Designing a nanobody against a PadR family transcriptional regulator

The target is a PadR family transcriptional regulator from a Gemmatimonadota bacterium: MVTSSPSSGRGESRMPKESLGEFEALVLLAALRLGHEAYGLLIAEEIKAIAGRATARASVYVTLRRLEKKGLITTRHEKPEDAPNGKPRRFVQVEPEAVVLVGESRRALQRMWSGIEDVLGDA

The starting nanobody, numbered sequentially along its chain, is: DVQLQESGGGLVQAGGSLRLSCAASGSISDLDLIGWWRQAPGKEREFVARIRSTGKVLLADSVKGRFTISIDSAENTLALQMNRLKPEDTAVYYCFALNGNEYWGQGTQVTVSS

Modelled complex:
Amino acid sequence: MVTSSPSSGRGESRMPKESLGEFEALVLLAALRLGHEAYGLLIAEEIKAIAGRATARASVYVTLRRLEKKGLITTRHEKPEDAPNGKPRRFVQVEPEAVVLVGESRRALQRMWSGIEDVLGDA
Amino acid sequence: DVQLQESGGGLVQAGGSLRLSCAASGSISDLDLIGWWRQAPGKEREFVARIRSTGKVLLADSVKGRFTISIDSAENTLALQMNRLKPEDTAVYYCFALNGNEYWGQGTQVTVSS
Repeated sequence: MVTSSPSSGRGESRMPKESLGEFEALVLLAALRLGHEAYGLLIAEEIKAIAGRATARASVYVTLRRLEKKGLITTRHEKPEDAPNGKPRRFVQVEPEAVVLVGESRRALQRMWSGIEDVLGDA
Repeated sequence: DVQLQESGGGLVQAGGSLRLSCAASGSISDLDLIGWWRQAPGKEREFVARIRSTGKVLLADSVKGRFTISIDSAENTLALQMNRLKPEDTAVYYCFALNGNEYWGQGTQVTVSS
């Protein structure tokens, strides 16, 4: 026996807003820092250089695919004639929704950080 | 197919200065970035500095205020000016570039004596 209740006026079947994984946030931040010419190898190097985090190219590519499936990035393939090594690059564009999510993640962490700076070694 | 050749390494006393150069085959302006990494004995290679094709510079926190990175367009060389050197700066310094692929120089030794 099944009972159904109509959802009231806010009742889209939308999932709750997803949060970003830590590495997803790093990849998005690296892409934002790099601008319109970001691609996987360059993203991996940016994370290594700034965050000091050992980063395999494969991990970045898997994460980019996941972010694209979520609609948080789009990609554009370089035309073969423009490729410097004859190997077209896959350029990444961060979508506005991803920028919002990164900002929310940062603010949430900042609120949690407040008041424990001495324990964390920031004092 | 970018070839990178470092020069300018050597022995210098703490507090001294040294200037490294990196010559590239082909135009540096066509690279996505070019920069420097270093490796001290028994340590992992670590980032030092880089310039993007846009001209944007990034320096590691450990060298900010002491090192300056620049491109000489006329000579098609990358330079790293290293001032107020410390024994901790002792390492092999590698020129590094990206252009769809990674490219590395052979390295130049910098030794800072106390």

All structures and outcomes here are computed, and none has been confirmed by experiment.

The first round changes the binder's Arg52 to Val in CDR2 and Leu98 to Met in CDR3, and predicted affinity is far lower. In the starting design, Arg52 lies against the target's Leu34 and hydrogen bonds to its backbone, while Leu98 rests on the target's helical residues Leu41, Leu42 and Glu45. The variant has no reliable pose, so the loss cannot be traced to either site, and the starting design stays.

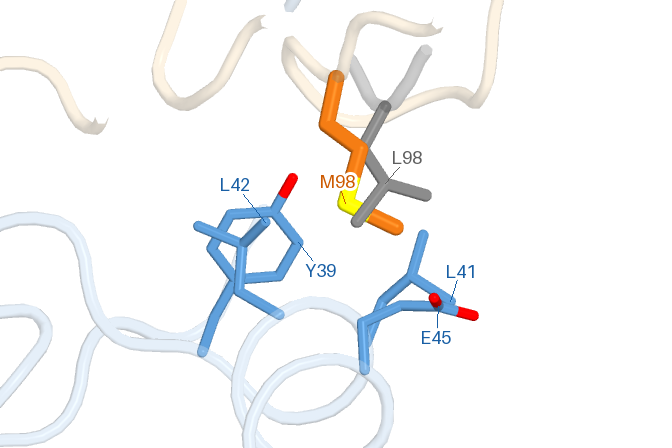
Leu98 to Met beside the target's Tyr39, Leu41, Leu42 and Glu45, with the old side chain gray, the new one orange and target residues blue. These views use one predicted model apiece and draw its polar contacts as dashes; the text follows the consensus of the predictions, so the two can differ.

Round two takes Leu58 to Ala in CDR2 and Asn99 to Leu in CDR3, giving a better predicted binder. Leu58 sat against the target's Ile50, whereas Ala only grazes Ala49 and Ile50. Leu99, like the Asn, contacts the target's loop at Pro84 and makes a backbone hydrogen bond to Asn85. A nonpolar side chain may suit the proline ring better, though the two effects cannot be separated. Both substitutions are carried forward.

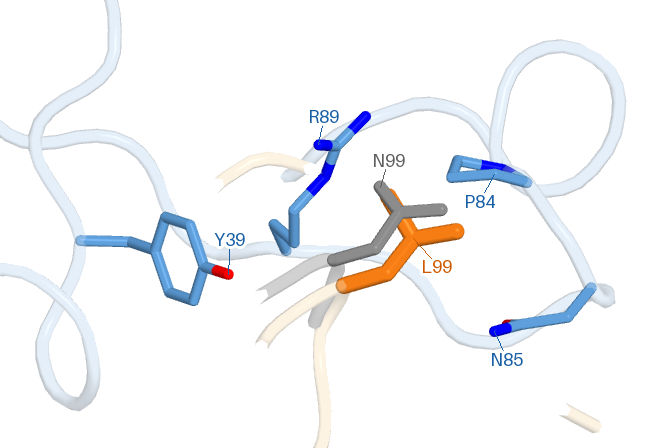
Asn99 to Leu near the target's Tyr39, Pro84, Asn85 and Arg89.

With Arg52 to Leu and Leu98 to Ile, round three is predicted to bind more tightly. Leu52 keeps the contact with the target's Leu34 but gives up the arginine's hydrogen bonds to the backbone of Arg33 and Leu34 and its salt bridge to Glu37. Ile98 covers the same target residues as Leu did. The binder's framework also engages more, with Trp37 reaching Glu45 and Ala49 and Phe47 reaching Ile50, which suggests a closer fit along the helix. This becomes the best design so far.

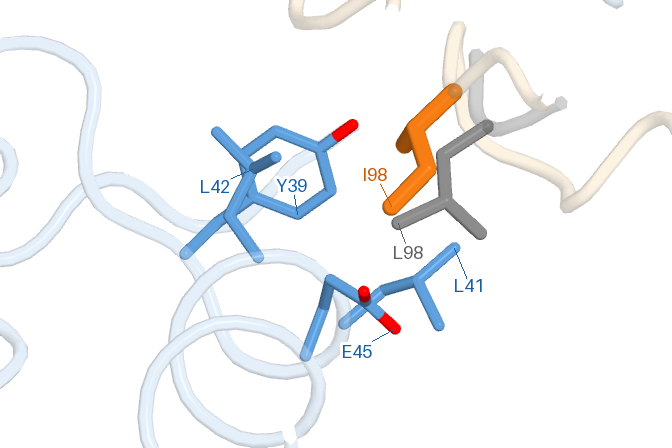
Leu98 to Ile beside the target's Tyr39, Leu41, Leu42 and Glu45.

In round four, Leu31 to Phe in CDR1 and Gly100 to Ser in CDR3 are predicted to be tolerated, with little change either way. Neither residue at position 31 has a lasting contact with the target. Ser100 keeps the backbone hydrogen bond to the target's Tyr39 and adds a bond to the backbone of Lys87, which the binder's Asn101 now also touches. These extra contacts bring no evident gain, and the pair is not adopted.

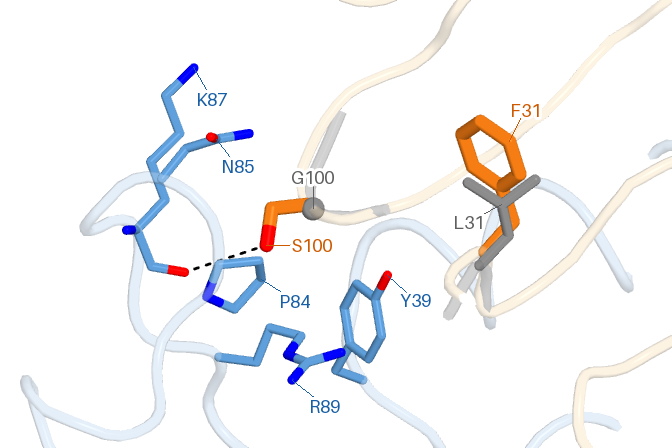
Gly100 to Ser and Leu31 to Phe, with the target's Tyr39, Asn85, Lys87 and Arg89.

Round five tries Lys56 to Gln in CDR2 and Glu102 to Tyr in CDR3, and ranks lower. Gln56 hydrogen bonds to the backbone of the target's Arg33, which Lys only brushed. Tyr102 still touches the target's Leu41 and replaces a like-charge approach to Glu45 with packing and a hydrogen bond, but it forfeits a salt bridge to Lys48. That loss may outweigh the new bonds. Neither substitution is kept.

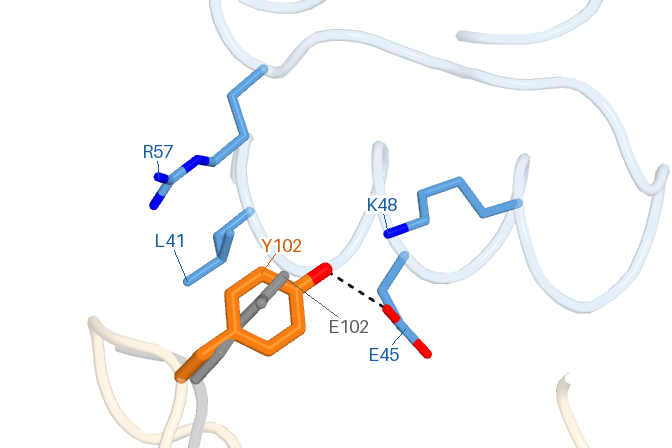
Glu102 to Tyr among the target's Leu41, Glu45, Lys48 and Arg57.

Round six pairs Arg50 to His in CDR2 with Glu102 to Leu, and is predicted to be severely damaging. Arg50 formed a salt bridge with the target's Glu46, despite lying near Arg33, whereas the shorter, largely neutral His holds no stable contact. The nanobody docks differently, with Leu102 now against the target's Pro96 and Glu97. Removing the bridges to Glu46 and Lys48 together plausibly undoes the original placement, and the round three design stands.

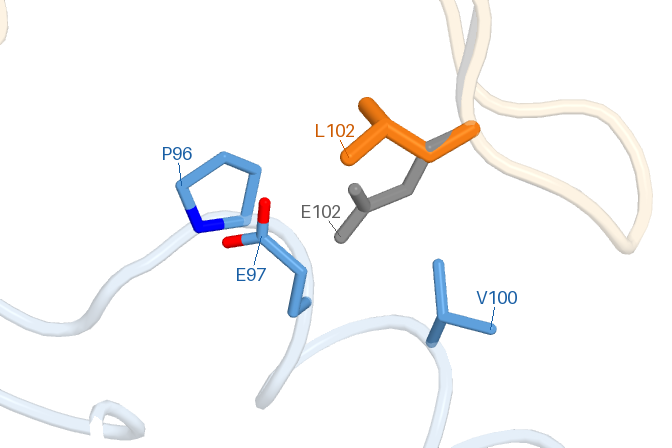
Glu102 to Leu near the target's Pro96, Glu97 and Val100, with the earlier binder superimposed on the new pose.

Round seven combines Leu31 to Phe and Gly100 to Ser with Leu33 to Met in CDR1 and Ser53 to Arg in CDR2. Predicted affinity is higher. Phe31 and Ser100 behave as in round four, where they made no difference, so the gain seems to need Met33, Arg53 or both. The flexible Met extends the leucine's contact with the target's Leu42 to Glu45, while the binder's Trp37 lets go of Glu45 and Glu102 leaves Leu41. Ser53 only skimmed the target's Glu37, and Arg53 sits near the like-charged Arg89, which explains no benefit. All four substitutions enter the best design so far.

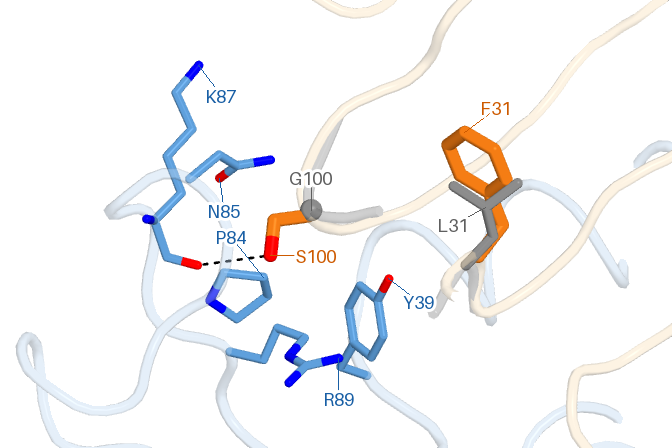
Gly100 to Ser and Leu31 to Phe, shown with the target's Tyr39, Pro84, Lys87 and Arg89.

Asp32 to Trp in CDR1 and Phe96 to Tyr in CDR3 make round eight a much poorer predicted binder. Asp32 hydrogen bonds to the target's Tyr39, lies against Tyr39 and Leu42, and forms a salt bridge with Arg89. Trp spreads over these residues and Glu37 but makes neither polar link. The binder's Leu99 also loses the target's Pro84 and Asn85, bonding to Tyr39 instead. Since position 96 only grazes the target's Glu45 in either form, losing the aspartate is the likelier cause. The pair is dropped.

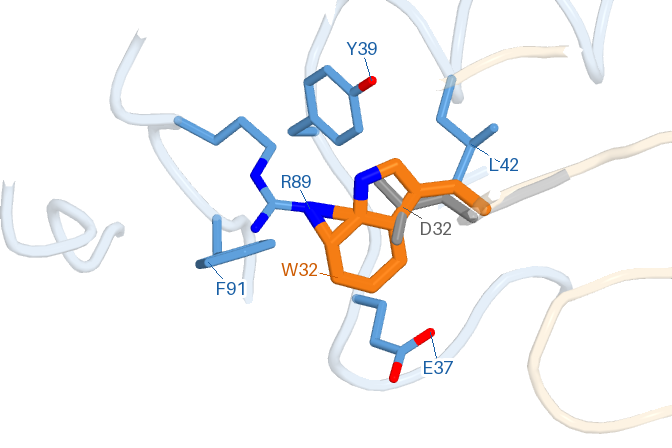
Asp32 to Trp among the target's Glu37, Tyr39, Leu42, Arg89 and Phe91.

Round nine changes Asp32 to Ile and Leu52 to Asp, and ranks far lower. No dependable pose emerges. Ile cannot supply the aspartate's bonds to the target's Tyr39 and Arg89, and Asp52 puts a charge where Leu met the target's nonpolar Leu34. Either could be responsible, and neither is retained.

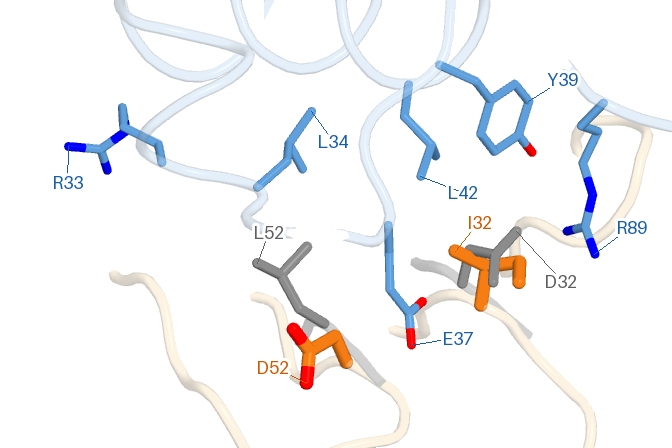
Asp32 to Ile and Leu52 to Asp, with the target's Leu34, Tyr39, Leu42 and Arg89.

In round ten, Leu52 to Phe and Ser100 to Asn are predicted to make binding much weaker. Phe52 reaches beyond the target's Leu34 to Glu46. Asn100 keeps the serine's bonds, adds one to the backbone of the target's Pro88, and presses against Tyr39, Lys87 and Arg89. Meanwhile the binder's Met33 loses Glu45, and Tyr103 loses its hydrogen bond to Asn85. The larger side chains may be displacing their neighbours, and both are discarded.

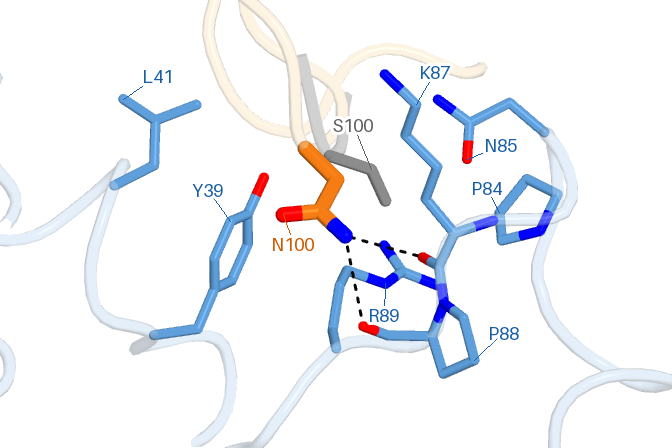
Ser100 to Asn beside the target's Tyr39, Asn85, Lys87, Pro88 and Arg89.

Round eleven joins Leu52 to Phe with Lys56 to Asn, and predicted affinity is lower. Phe again touches the target's Leu34 and Glu46, while Asn56 loses the lysine's faint contact with Arg33. The ring may fit poorly beside Glu46, the partner of the binder's Arg50. The smaller drop than in round ten hints that Asn100 added a cost of its own there. The round seven design stays.

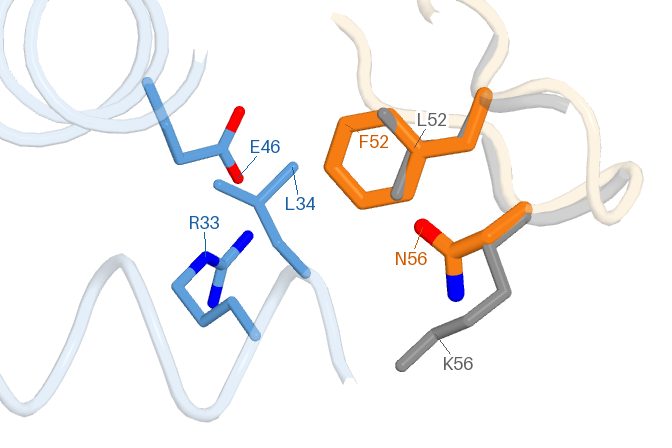
Leu52 to Phe and Lys56 to Asn near the target's Arg33, Leu34 and Glu46.

Round twelve brings Asp32 to Ser, Leu52 to Gln, Ile98 to Leu and Leu99 to Lys, a set predicted to be highly damaging. The complex has no trustworthy pose to inspect. Leu98 already worked in the starting design, so suspicion falls on the lost charge facing the target's Arg89 and on the polar residues replacing the leucines at its Leu34 and Pro84. None is carried forward.

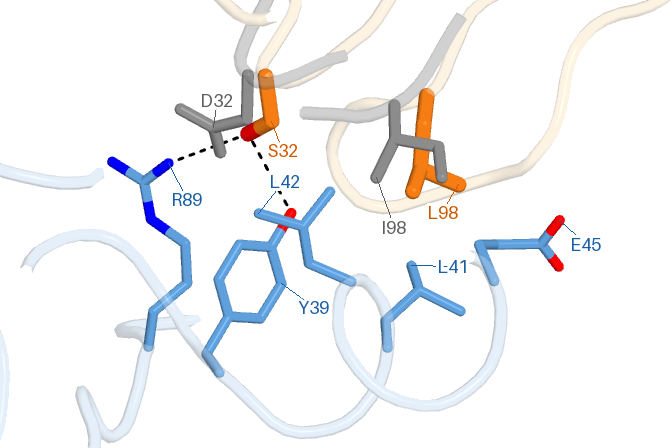
Ile98 to Leu and Asp32 to Ser, with the target's Tyr39, Leu41, Leu42, Glu45 and Arg89.

Lys56 to Arg, Ala58 to Tyr, Ile98 to Met and, in CDR3, Asn101 to Arg make up round thirteen, which ranks lower. Arg56 bonds to the backbone of the target's Arg33, Tyr58 lies on Ile50, and Met98 keeps the isoleucine's partners. The clearest liability is Arg101, which trades a hydrogen bond and packing with the target's Lys87 for a like-charge encounter, though it is not tested alone. The set is rejected.

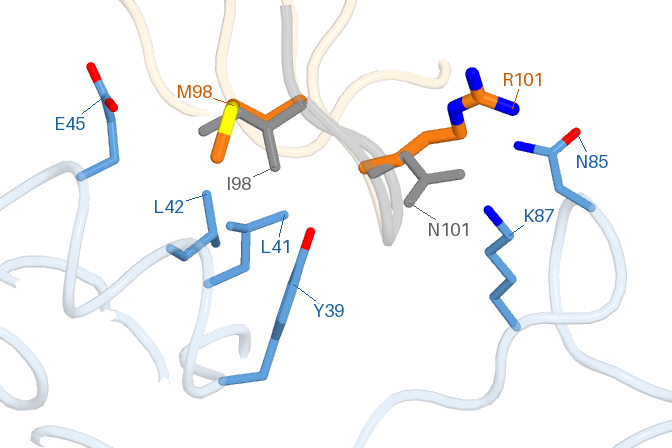
Ile98 to Met and Asn101 to Arg near the target's Leu41, Leu42, Glu45 and Lys87.

Round fourteen tries Ile98 to Val and Ser100 to Gly, and predicted affinity is essentially unchanged. The smaller Val still reaches the target's Leu41, Leu42 and Glu45. Gly100 keeps the backbone bond to the target's Tyr39, while the serine's bond to Lys87 and the packing of the binder's Asn101 there disappear. As in round four, those contacts seem to matter little. Ile98 and Ser100 remain.

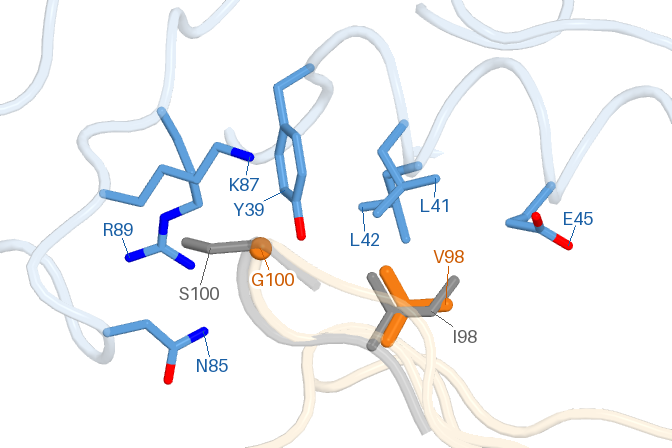
Ile98 to Val and Ser100 to Gly, with the target's Tyr39, Leu41, Leu42 and Lys87.

With Ile98 to Phe and Glu102 to Lys, round fifteen is predicted to bind more weakly. Lys102 turns the like-charge approach to the target's Glu45 into a salt bridge, and Phe98 touches the same residues as Ile. However, the binder's Trp37 loses the target's Lys48, Leu99 loses its bond to Asn85, and Ser100 its bond to Lys87. The ring may be too bulky for CDR3 to sit as before. Both are set aside.

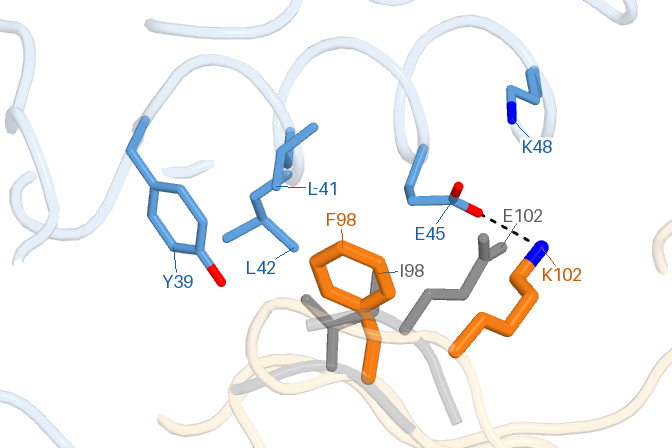
Ile98 to Phe and Glu102 to Lys beside the target's Leu41, Leu42, Glu45 and Lys48.

In round sixteen, Leu52 to Ile, Phe96 to His, Ser100 to Thr and Glu102 to Arg are predicted to be tolerated, ranking about level. Ile52 stays on the target's Leu34. His96 hydrogen bonds to the target's Glu45, and Arg102 forms a salt bridge with it but comes near Arg57. Thr100 keeps the link to Tyr39 and engages the target's loop more broadly, including bonds to Pro84 and Asn85. The added bonds may only offset other costs, and the best design so far is unchanged.

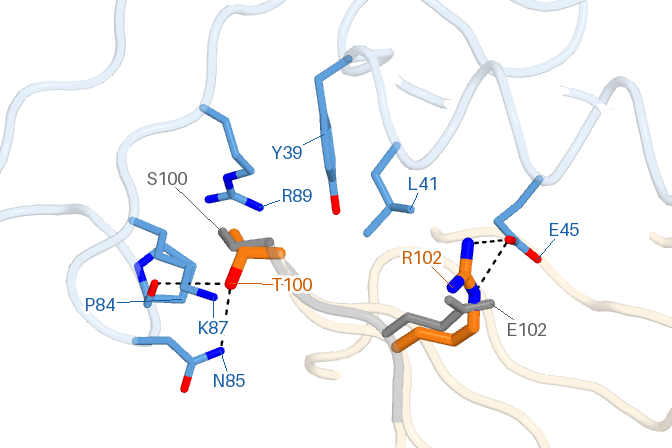
Ser100 to Thr and Glu102 to Arg among the target's Tyr39, Glu45, Pro84, Asn85 and Lys87.

Met33 to Ile and Ala58 to Asp give a poorer predicted binder in round seventeen. Ile33 keeps the methionine's contacts with the target's Leu42 and Glu45. Asp58 sets a carboxylate against the target's nonpolar Ile50, and the binder's Leu52 slips off Leu34. An unsettled CDR2 is a plausible cause, although Ile33 could contribute, and neither is kept.

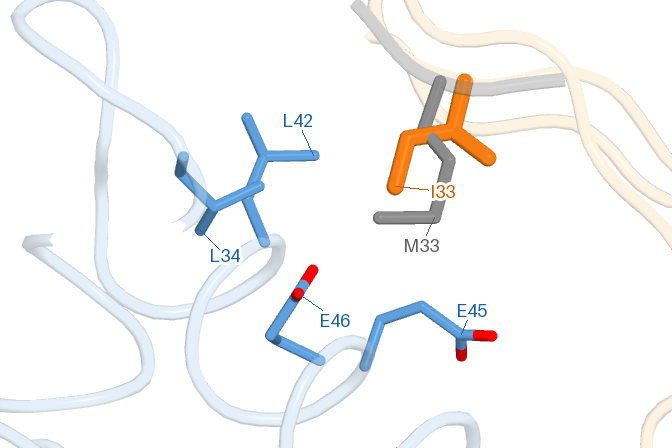
Met33 to Ile near the target's Leu34, Leu42, Glu45 and Glu46.

Round eighteen introduces Asp32 to Trp, Arg53 to Gln, Leu99 to Arg and Asn101 to Gln, and predicted affinity is far lower. No credible pose is found. The set removes the salt bridge to the target's Arg89, puts a charge where Leu met Pro84, and alters the partner of Lys87. Any of these may matter, and none is adopted.

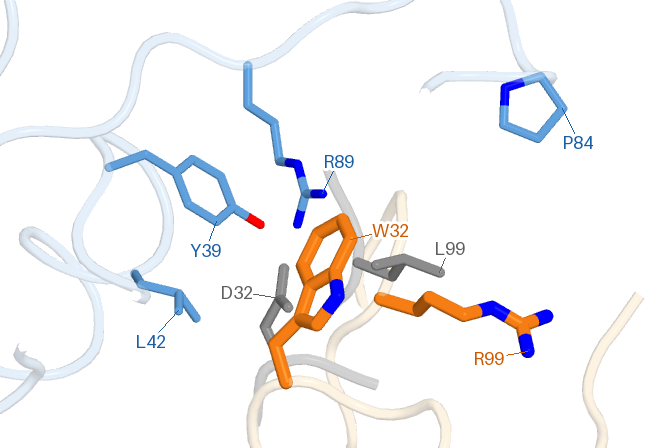
Asp32 to Trp and Leu99 to Arg, with the target's Tyr39, Leu42, Pro84 and Arg89.

The best design overall is that of round seven, which has a confidently modelled interface and ranks far higher than the start: DVQLQESGGGLVQAGGSLRLSCAASGSISDFDMIGWWRQAPGKEREFVARILRTGKVALADSVKGRFTISIDSAENTLALQMNRLKPEDTAVYYCFAILSNEYWGQGTQVTVSS

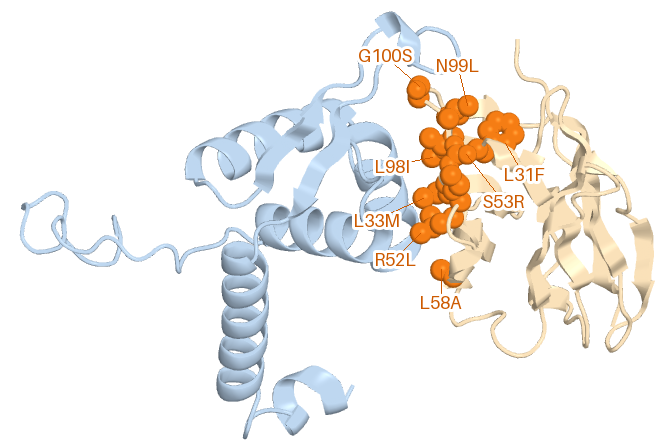
The whole final complex, with the target pale blue, the binder pale orange and side chains that differ from the start as orange spheres.

The predictions favor a binder that keeps Asp32 facing the target's Tyr39 and Arg89. Every variant lacking it ranks far lower, although each carries other substitutions. They also support keeping Arg50 paired with the target's Glu46, on the thinner evidence of one double substitution.

Against the target's helices, moderately sized nonpolar side chains are preferred: Leu or Ile at binder position 52 on Leu34, Met33 on Leu42 and Glu45, and Ile or Val at 98 on Leu41, Leu42 and Glu45. The framework's Trp37 and Phe47 cover the target's Lys48 and Ala49, and a small Ala serves at 58. Along the target's loops, the favored CDR3 places Leu99 on Pro84, Gly, Ser or Thr at 100 with its backbone bonded to Tyr39, a neutral Asn101 at Lys87, and Tyr103 at Asn85.

The predictions argue against aromatic rings at binder positions 52 and 98, an acid at 52 or 58, Asn at 100, and positive charge at 99 or 101, though all these come from combined substitutions. Extra bonds to the target's Glu45 or the backbone of its Arg33 bring no predicted gain in the combinations tried, so preserving the existing fit appears to count for more than adding contacts.